# An antibody Fv against a Bacillales CRM domain

The binder covers a glutamate-rich helix on a CRM domain-containing protein from Bacillales, along with nearby loops, a short strand and the amino terminus. The structures and effects described here all come from computational prediction, with nothing measured in a laboratory.

Target sequence: MLTGPQKRFLRKEAHGLQPIFQVGKGGVNPNMVSQISDALLARELLKVSVLQNCEVPKEEVAEMLSERTGSELVQLIGRTIILYKESHKNKQIELP

Starting Fv: VH: QVQLQESGPGLVKPSQTLSLTCSFSGFSSPSDRLAFGWIRQPSGKGLEWLAYIRASGNTWYNPSLKSRLTISKDTSKNQVSLKITSVTAADTAVYFCARLLKLIMDYWGQGTLVTVSS VL: DIQMTQSTSSLSASVGDRVTITCRASQRIDSYLAWYQQKPGKAVKLLIYYANKLQSGVPSRFSGSGSGTDYTLTISSLQQEDFATYFCQQDSRLTFTFGQGTKLEIK

Predicted starting complex, target first:
């Protein structure tokens, strides 16, 4: 579980990142969860956007992604979800 | 070896609070990384999900019962608890706890029967 | 609220039979479906998750299929130990619902 300072640090680290996944009308499916999990293993920190046509509320999408990928929800701002998961194989981020 | 063991009062009178405990052991993950849920089954009926608690401590409840339910986890005692307030005969059931892995209930306890009766 | 319907409450079959149990969701659940086996006096056992993924330790005669709203559990050659009640369960949203169960009985 992330502390307040750790979340603030990760939000700063995420500032320049662009979303690499989009959740649309089909919502969150197992293939997308698998792709996000692989990206977290490689990158540790990433953004997901929730498209306007997504029928699942963005707050629920954020919770589902965090839970199903085993990642930490760093922030939901607007329709952008920021996820973090420490990668022991590809460690890149030193948390305060 | 992995174990989940439910315990409860057996018999509870209407309007009282039902308290259930699930003791867990033997999982490879640390206790603070484990997620659990509670499910019940009235006699001769189907399964009804009640609540789950994530590793983070965040809780989620069945909307039809949410005002009466409280789930909690005590990692120091390796226990998960469920309280149901204001019980009626409709709450008579076998109560199960289960481990959640990425929202999948992949290991279940044997269940404990609770009867609500005057 | 997503309702799960198992249209058959009881099914009779013989050892060696191929058995199919169906489950339908009231709305799309996008393969977030699990199958469980329940026997009297025993813990409920997960068989299938994500519609078609076999849980570790479950015999390969069990398989799952389906998408959208319609899902099936198939037992390719029924064994004596497979007589039980089978439940489907959706987890496509942050709440869970179960089908009412299908009891598989010896013929």
């Amino acid at each position: 579980m992330l502390t307040g300072p750790q979340k603030r640090f990760l939000r700063k680290e995420a500032h320049g990142l662009q979303p690499i996944f989009q959740v649309g009308k089909g919502g969150v499916n197992p293939n997308m969860v698998s792709q996000i999990s692989d990206a977290l293993l490689a990158r540790e920190l990433l953004k997901v956007s929730v498209l306007q046509n997504c029928e699942v509320p963005k707050e629920e999408v954020a919770e589902m992604l965090s839970e199903r990928t085993g990642s930490e929800l760093v922030q939901l701002i607007g329709r952008t979800i920021i996820l973090y998961k420490e990668s022991h194989k590809n460690k890149q981020i030193e948390l305060p | 070896q992995v174990q989940l063991q439910e315990s409860g009062p057996g018999l509870v009178k209407p309007s009282q609070t039902l308290s259930l405990t699930c003791s867990f052991s033997g999982f490879s993950s640390p206790s603070d990384r484990l997620a659990f849920g509670w499910i019940r089954q009235p006699s001769g009926k189907g399964l009804e999900w009640l609540a789950y608690i994530r590793a983070s401590g965040n809780t989620w409840y069945n909307p039809s019962l949410k005002s009466r339910l409280t789930i909690s986890k005590d990692t120091s005692k390796n226990q998960v608890s469920l309280k149901i307030t204001s019980v009626t005969a409709a709450d008579t059931a076998v109560y199960f706890c289960a481990r959640l892995l990425k929202l999948i209930m992949d290991y279940w306890g044997q269940g404990t029967l609770v009867t609500v009766s005057s | 609220d997503i309702q799960m319907t198992q249209s058959t409450s009881s099914l009779s079959a013989s050892v060696g039979d191929r058995v199919t149990i169906t489950c339908r969701a009231s709305q799309r659940i996008d393969s977030y479906l699990a199958w469980y086996q329940q026997k009297p006096g025993k813990a409920v056992k997960l068989l299938i998750y994500y519609a078609n993924k076999l849980q570790s330790g479950v015999p390969s005669r069990f398989s799952g299929s389906g998408s959208g709203t319609d899902y099936t559990l198939t037992i390719s050659s029924l064994q004596q130990e497979d007589f039980a009640t089978y439940f489907c369960q959706q987890d496509s949203r942050l709440t869970f619902t179960f089908g009412q169960g299908t009891k598989l009985e010896i013929k």

Numbering is sequential along each chain. Binder residues are marked VH or VL, and unmarked residues belong to the target. Each variant is compared with the parent sequence, the best design up to that point.

## CDR-H2 and CDR-H3 beside the strand and helix

The first replacement is VH Ser56 to Gln, where the serine only grazes Met1. This variant is predicted to be strongly affinity-enhancing and becomes the parent sequence. The glutamine rests against Met1 and hydrogen-bonds to Glu72, probably because its longer side chain brings a polar group within reach of the strand.

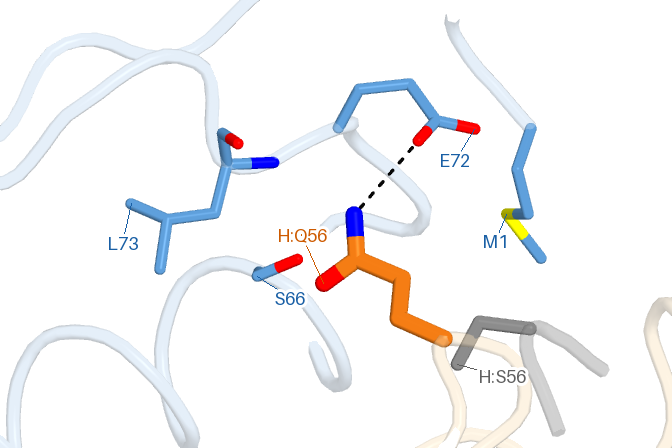
VH Ser56 to Gln near Met1, Ser66, Glu72 and Leu73, with the old side chain gray, the new one orange and target residues blue. Only one of the repeated predictions is pictured each time, with dashes for its possible hydrogen bonds; only those that persist from model to model count as bonds in the text.

Next come VH Gln56 to Val, VH Lys102 to His and VL Asp30 to Pro. The glutamine meets Met1 and Glu72, the lysine lies against Arg68, and the aspartate skims Gly26, Asn29 and Pro30. Computed binding is weaker. Valine keeps Met1, histidine keeps Arg68 and proline meets Asn29, but the Glu72 hydrogen bond disappears. That loss may contribute, though no replacement is tested alone.

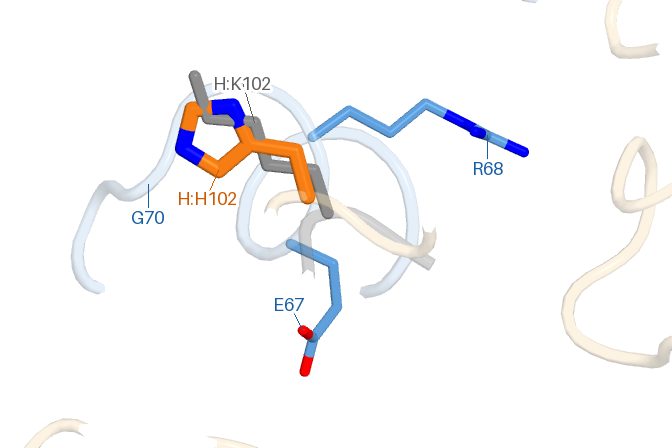
VH Lys102 to His near Glu67, Arg68 and Gly70.

Consider VH Leu103 to Glu, at a leucine lying across Met64, Glu67 and Arg68. It badly hurts predicted binding. The glutamate forms a salt bridge with Arg68 but sits close to Glu67, and the binder shifts. Charge repulsion and lost hydrophobic contact with Met64 likely outweigh the new pairing.

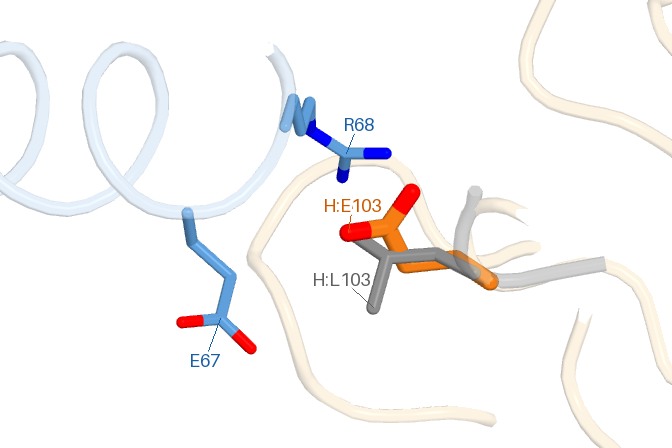
VH Leu103 to Glu, superposed beside Glu67 and Arg68.

## The helix face and the Asn29 loop

One variant combines VH Arg54 to Leu, VL Asp30 to Lys and VL Leu94 to Asn. The arginine pairs with Glu63 and Glu67 and hydrogen-bonds to Ser66, the aspartate skims the Asn29 loop, and the leucine covers Glu60, Glu63 and Met64. The predicted outcome is a large loss of affinity. The binder cannot be placed reliably, so no new contacts are available to explain it.

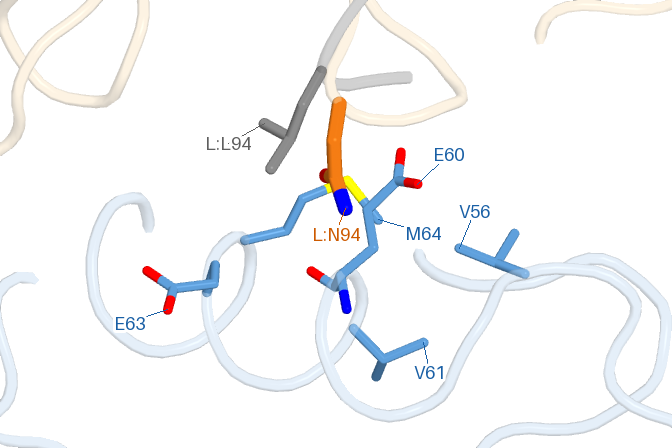
VL Leu94 to Asn, overlaid on the parent pose near Glu60, Glu63 and Met64.

Another joins VH Gln56 to Tyr, VH Asn58 to Tyr and VH Leu103 to Ile. The glutamine bonds to Glu72, the asparagine bonds to Glu63, and the leucine spans Met64, Glu67 and Arg68. The variant is modelled as strongly affinity-lowering, with no trustworthy arrangement of the complex. Two added rings may crowd CDR-H2, but their effect cannot be separated from the isoleucine's.

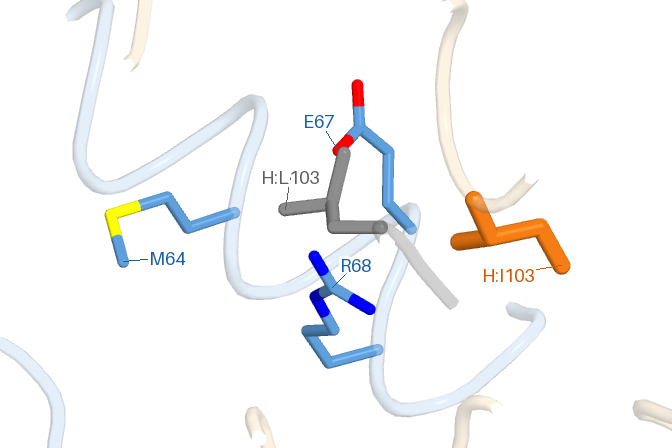
VH Leu103 to Ile near Met64, Glu67 and Arg68.

VL Tyr32 to Lys replaces a ring that touches Val28, Asn29, Pro30 and Arg68, with hydrogen bonds to Arg68 and the Asn29 backbone. Computed binding is far weaker, and the binder's position becomes uncertain. Lysine probably cannot match the ring's broad surface, and it may be repelled by Arg68.

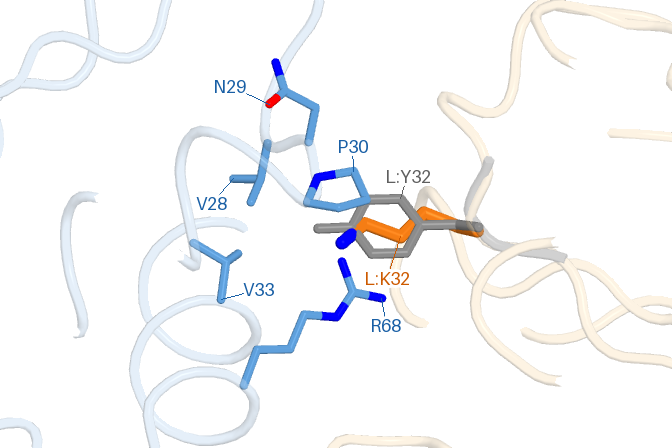
VL Tyr32 to Lys, overlaid on the parent pose near Val28, Asn29, Pro30 and Arg68.

Now take VL Leu94 to Asn alone, at the leucine covering Glu60, Glu63 and Met64. It greatly harms predicted binding. Asparagine keeps the packing and backbone hydrogen bond with Glu60 but loses the other two residues, and the salt bridge from VL Asp91 to Arg68 breaks. A hydrophobic side chain seems to suit Met64 better, which may also help explain the earlier triple variant containing this replacement.

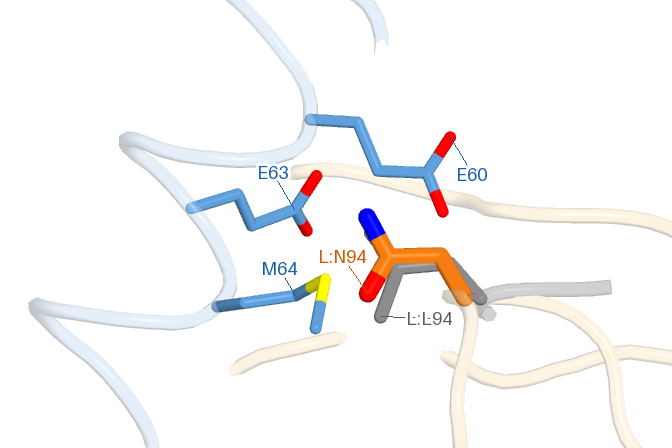
VL Leu94 to Asn near Glu60, Glu63 and Met64.

## CDR-H2 along the helix glutamates

VH Arg33 to Met, VH Arg54 to Lys and VL Asp30 to Leu arrive together. The first old residue brushes Met1 and Glu72, the second engages Glu63, Ser66 and Glu67, and the third skims the Asn29 loop. The prediction is essentially no change in affinity, so the parent sequence stays. Lysine keeps both salt bridges without the Ser66 bond, methionine finds no lasting contact, and leucine meets Gly27 and Asn29. One flexible cation apparently stands in for another.

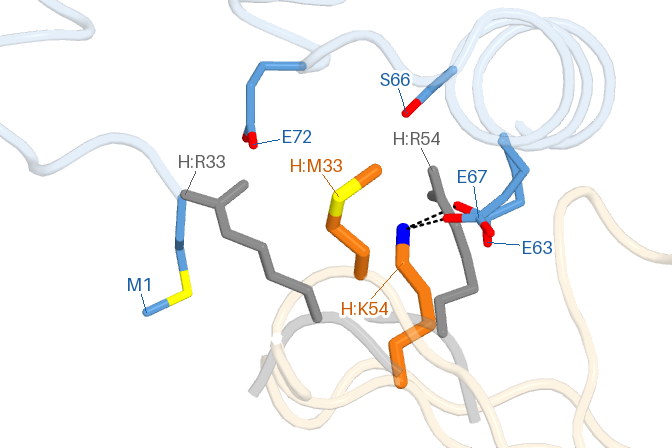
VH Arg54 to Lys and VH Arg33 to Met near Met1, Glu63, Glu67 and Glu72.

The next variant carries VH Arg54 to Ser, VH Ala55 to Ser and VL Thr95 to Pro. The arginine bridges Glu63 and Glu67, the alanine grazes Met1, and the threonine has no consistent target contact. The combination is predicted to be affinity-enhancing and becomes the parent sequence.

VH Ser54 now rests on Glu67, while VH Ser55 hydrogen-bonds to it through both backbone and side chain. VH Gln56 gains a bond to the Leu73 backbone and VH Trp60 one to Glu63, while the proline makes no stable contact. These hydrogen bonds plausibly repay the lost salt bridges, including that from VL Asp91 to Arg68, but no single replacement can take the credit.

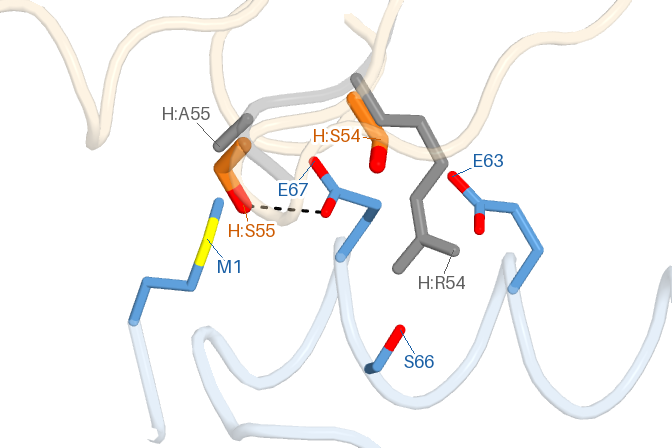
VH Arg54 to Ser and VH Ala55 to Ser near Met1, Glu63, Ser66 and Glu67.

VH Trp60 to Lys replaces a ring that lies over Glu59, Glu60 and Glu63 and hydrogen-bonds to the last. Computed binding is about the same, and tryptophan is retained. Lysine touches only Glu63, though its positive charge near this acidic patch may offset the smaller contact.

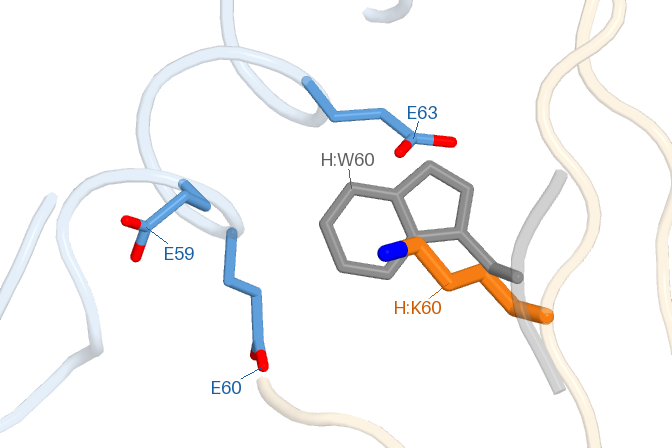
VH Trp60 to Lys near Glu59, Glu60 and Glu63.

Turn to VH Ser54 to His, where the serine sits against Glu67. It sharply hurts predicted binding, and no dependable pose emerges. Since arginine and lysine fit here in earlier designs, the trouble may be a rigid ring near the backbone more than size alone.

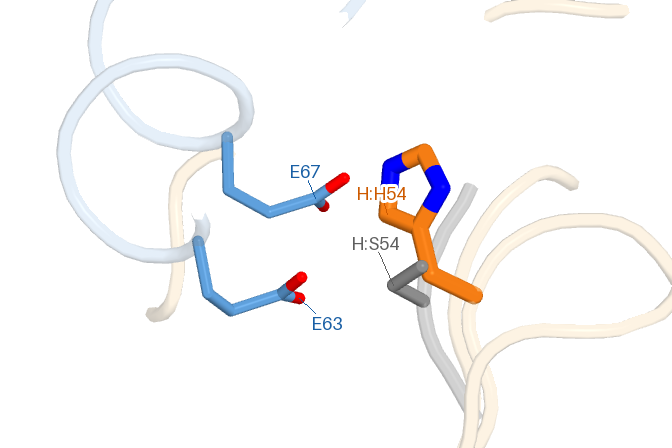
VH Ser54 to His, overlaid on the parent pose near Glu63 and Glu67.

VH Gln56 to Ser, VH Trp60 to Tyr and VH Leu100 to Ala follow together. The glutamine now touches Glu72 and bonds to Ser66 and the backbones of Ser71 and Leu73. The tryptophan covers Glu59, Glu60 and Glu63, and the leucine has no persistent target contact. The predicted outcome is a loss of affinity. Serine only brushes the target, tyrosine keeps just Glu63, and alanine adds no contact. Losing the glutamine's bonds is a likely cause, consistent with the first variant, although the other replacements may contribute.

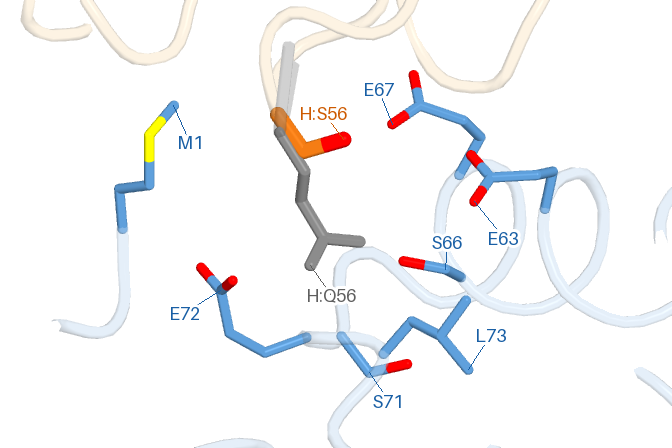
VH Gln56 to Ser near Ser66, Ser71, Glu72 and Leu73.

## The amino terminus and the two ends of the helix

VH Gly57 to Trp changes a residue that scarcely reaches Met1. The variant is modelled as affinity-enhancing and becomes the parent sequence. The indole lies against Met1, and VL Asp91 regains its salt bridge with Arg68. The ring probably supplies nonpolar surface that glycine cannot offer the methionine.

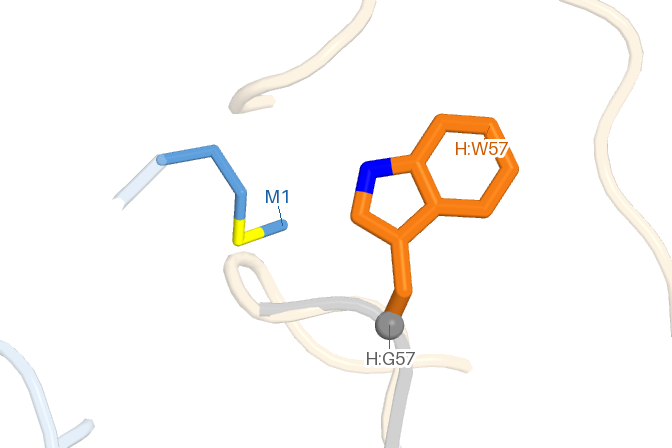
VH Gly57 to Trp beside Met1.

VH Ser54 to His is tried in this new background, with the serine still against Glu67. Computed binding is again far weaker. Histidine touches and hydrogen-bonds to Glu67, but VH Ser55 loses both its bonds to that residue and VH Gln56 loses its bond to Ser66. The ring appears to gain one interaction at the expense of its neighbors.

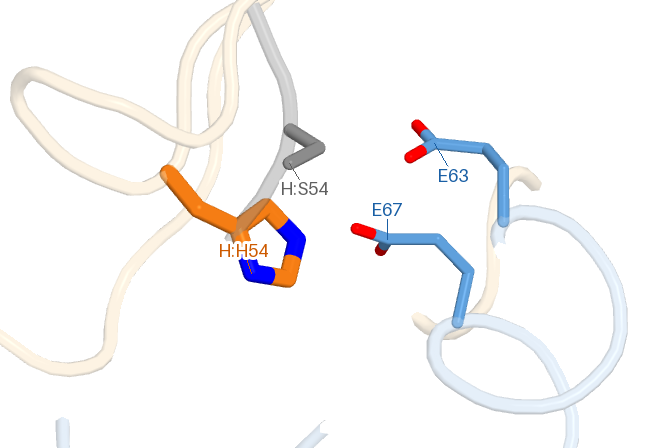
VH Ser54 to His near Glu63 and Glu67.

Look at VL Arg93 to Trp, where the arginine touches Val56 and forms a salt bridge with Glu60. It hurts predicted binding. Tryptophan keeps Val56 but cannot pair with Glu60, and the bridge from VL Asp91 to Arg68 also goes. Positive charge seems more useful here than aromatic bulk.

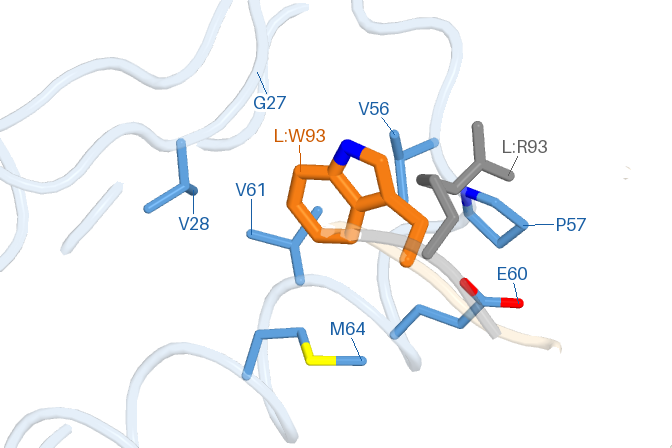
VL Arg93 to Trp near Val56, Pro57, Glu60 and Met64.

## The whole interface

The best design carries VH Arg54 to Ser, VH Ala55 to Ser, VH Ser56 to Gln, VH Gly57 to Trp and VL Thr95 to Pro. Its interface is confidently modelled, and its predicted binding is far better than that of the starting Fv.

Final Fv: VH: QVQLQESGPGLVKPSQTLSLTCSFSGFSSPSDRLAFGWIRQPSGKGLEWLAYISSQWNTWYNPSLKSRLTISKDTSKNQVSLKITSVTAADTAVYFCARLLKLIMDYWGQGTLVTVSS VL: DIQMTQSTSSLSASVGDRVTITCRASQRIDSYLAWYQQKPGKAVKLLIYYANKLQSGVPSRFSGSGSGTDYTLTISSLQQEDFATYFCQQDSRLPFTFGQGTKLEIK

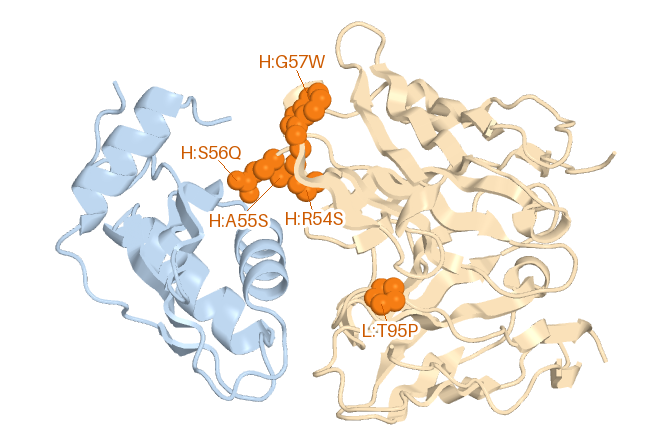
The whole final complex, with the target pale blue, the binder pale orange and side chains that differ from the start as orange spheres.

The predictions favor a CDR-H2 that hydrogen-bonds closely to the helix and strand: serines at VH 54 and 55 beside Glu67, and glutamine at VH 56 reaching Ser66 and the backbone around Glu72. Tryptophan at VH 57 adds packing against Met1. They also favor leucines at VH 103 and VL 94 around Met64, tyrosine at VL 32 between the Asn29 loop and Arg68, and arginine at VL 93 opposite Glu60. VH 60 accepts either tryptophan or lysine.

The same predictions disfavor histidine at VH 54, a short side chain at VH 56, an acid at VH 103, lysine at VL 32, tryptophan at VL 93 and asparagine at VL 94. Acidic as this surface is, it appears to reward well-placed hydrogen bonds and covered methionines as well as opposite charge.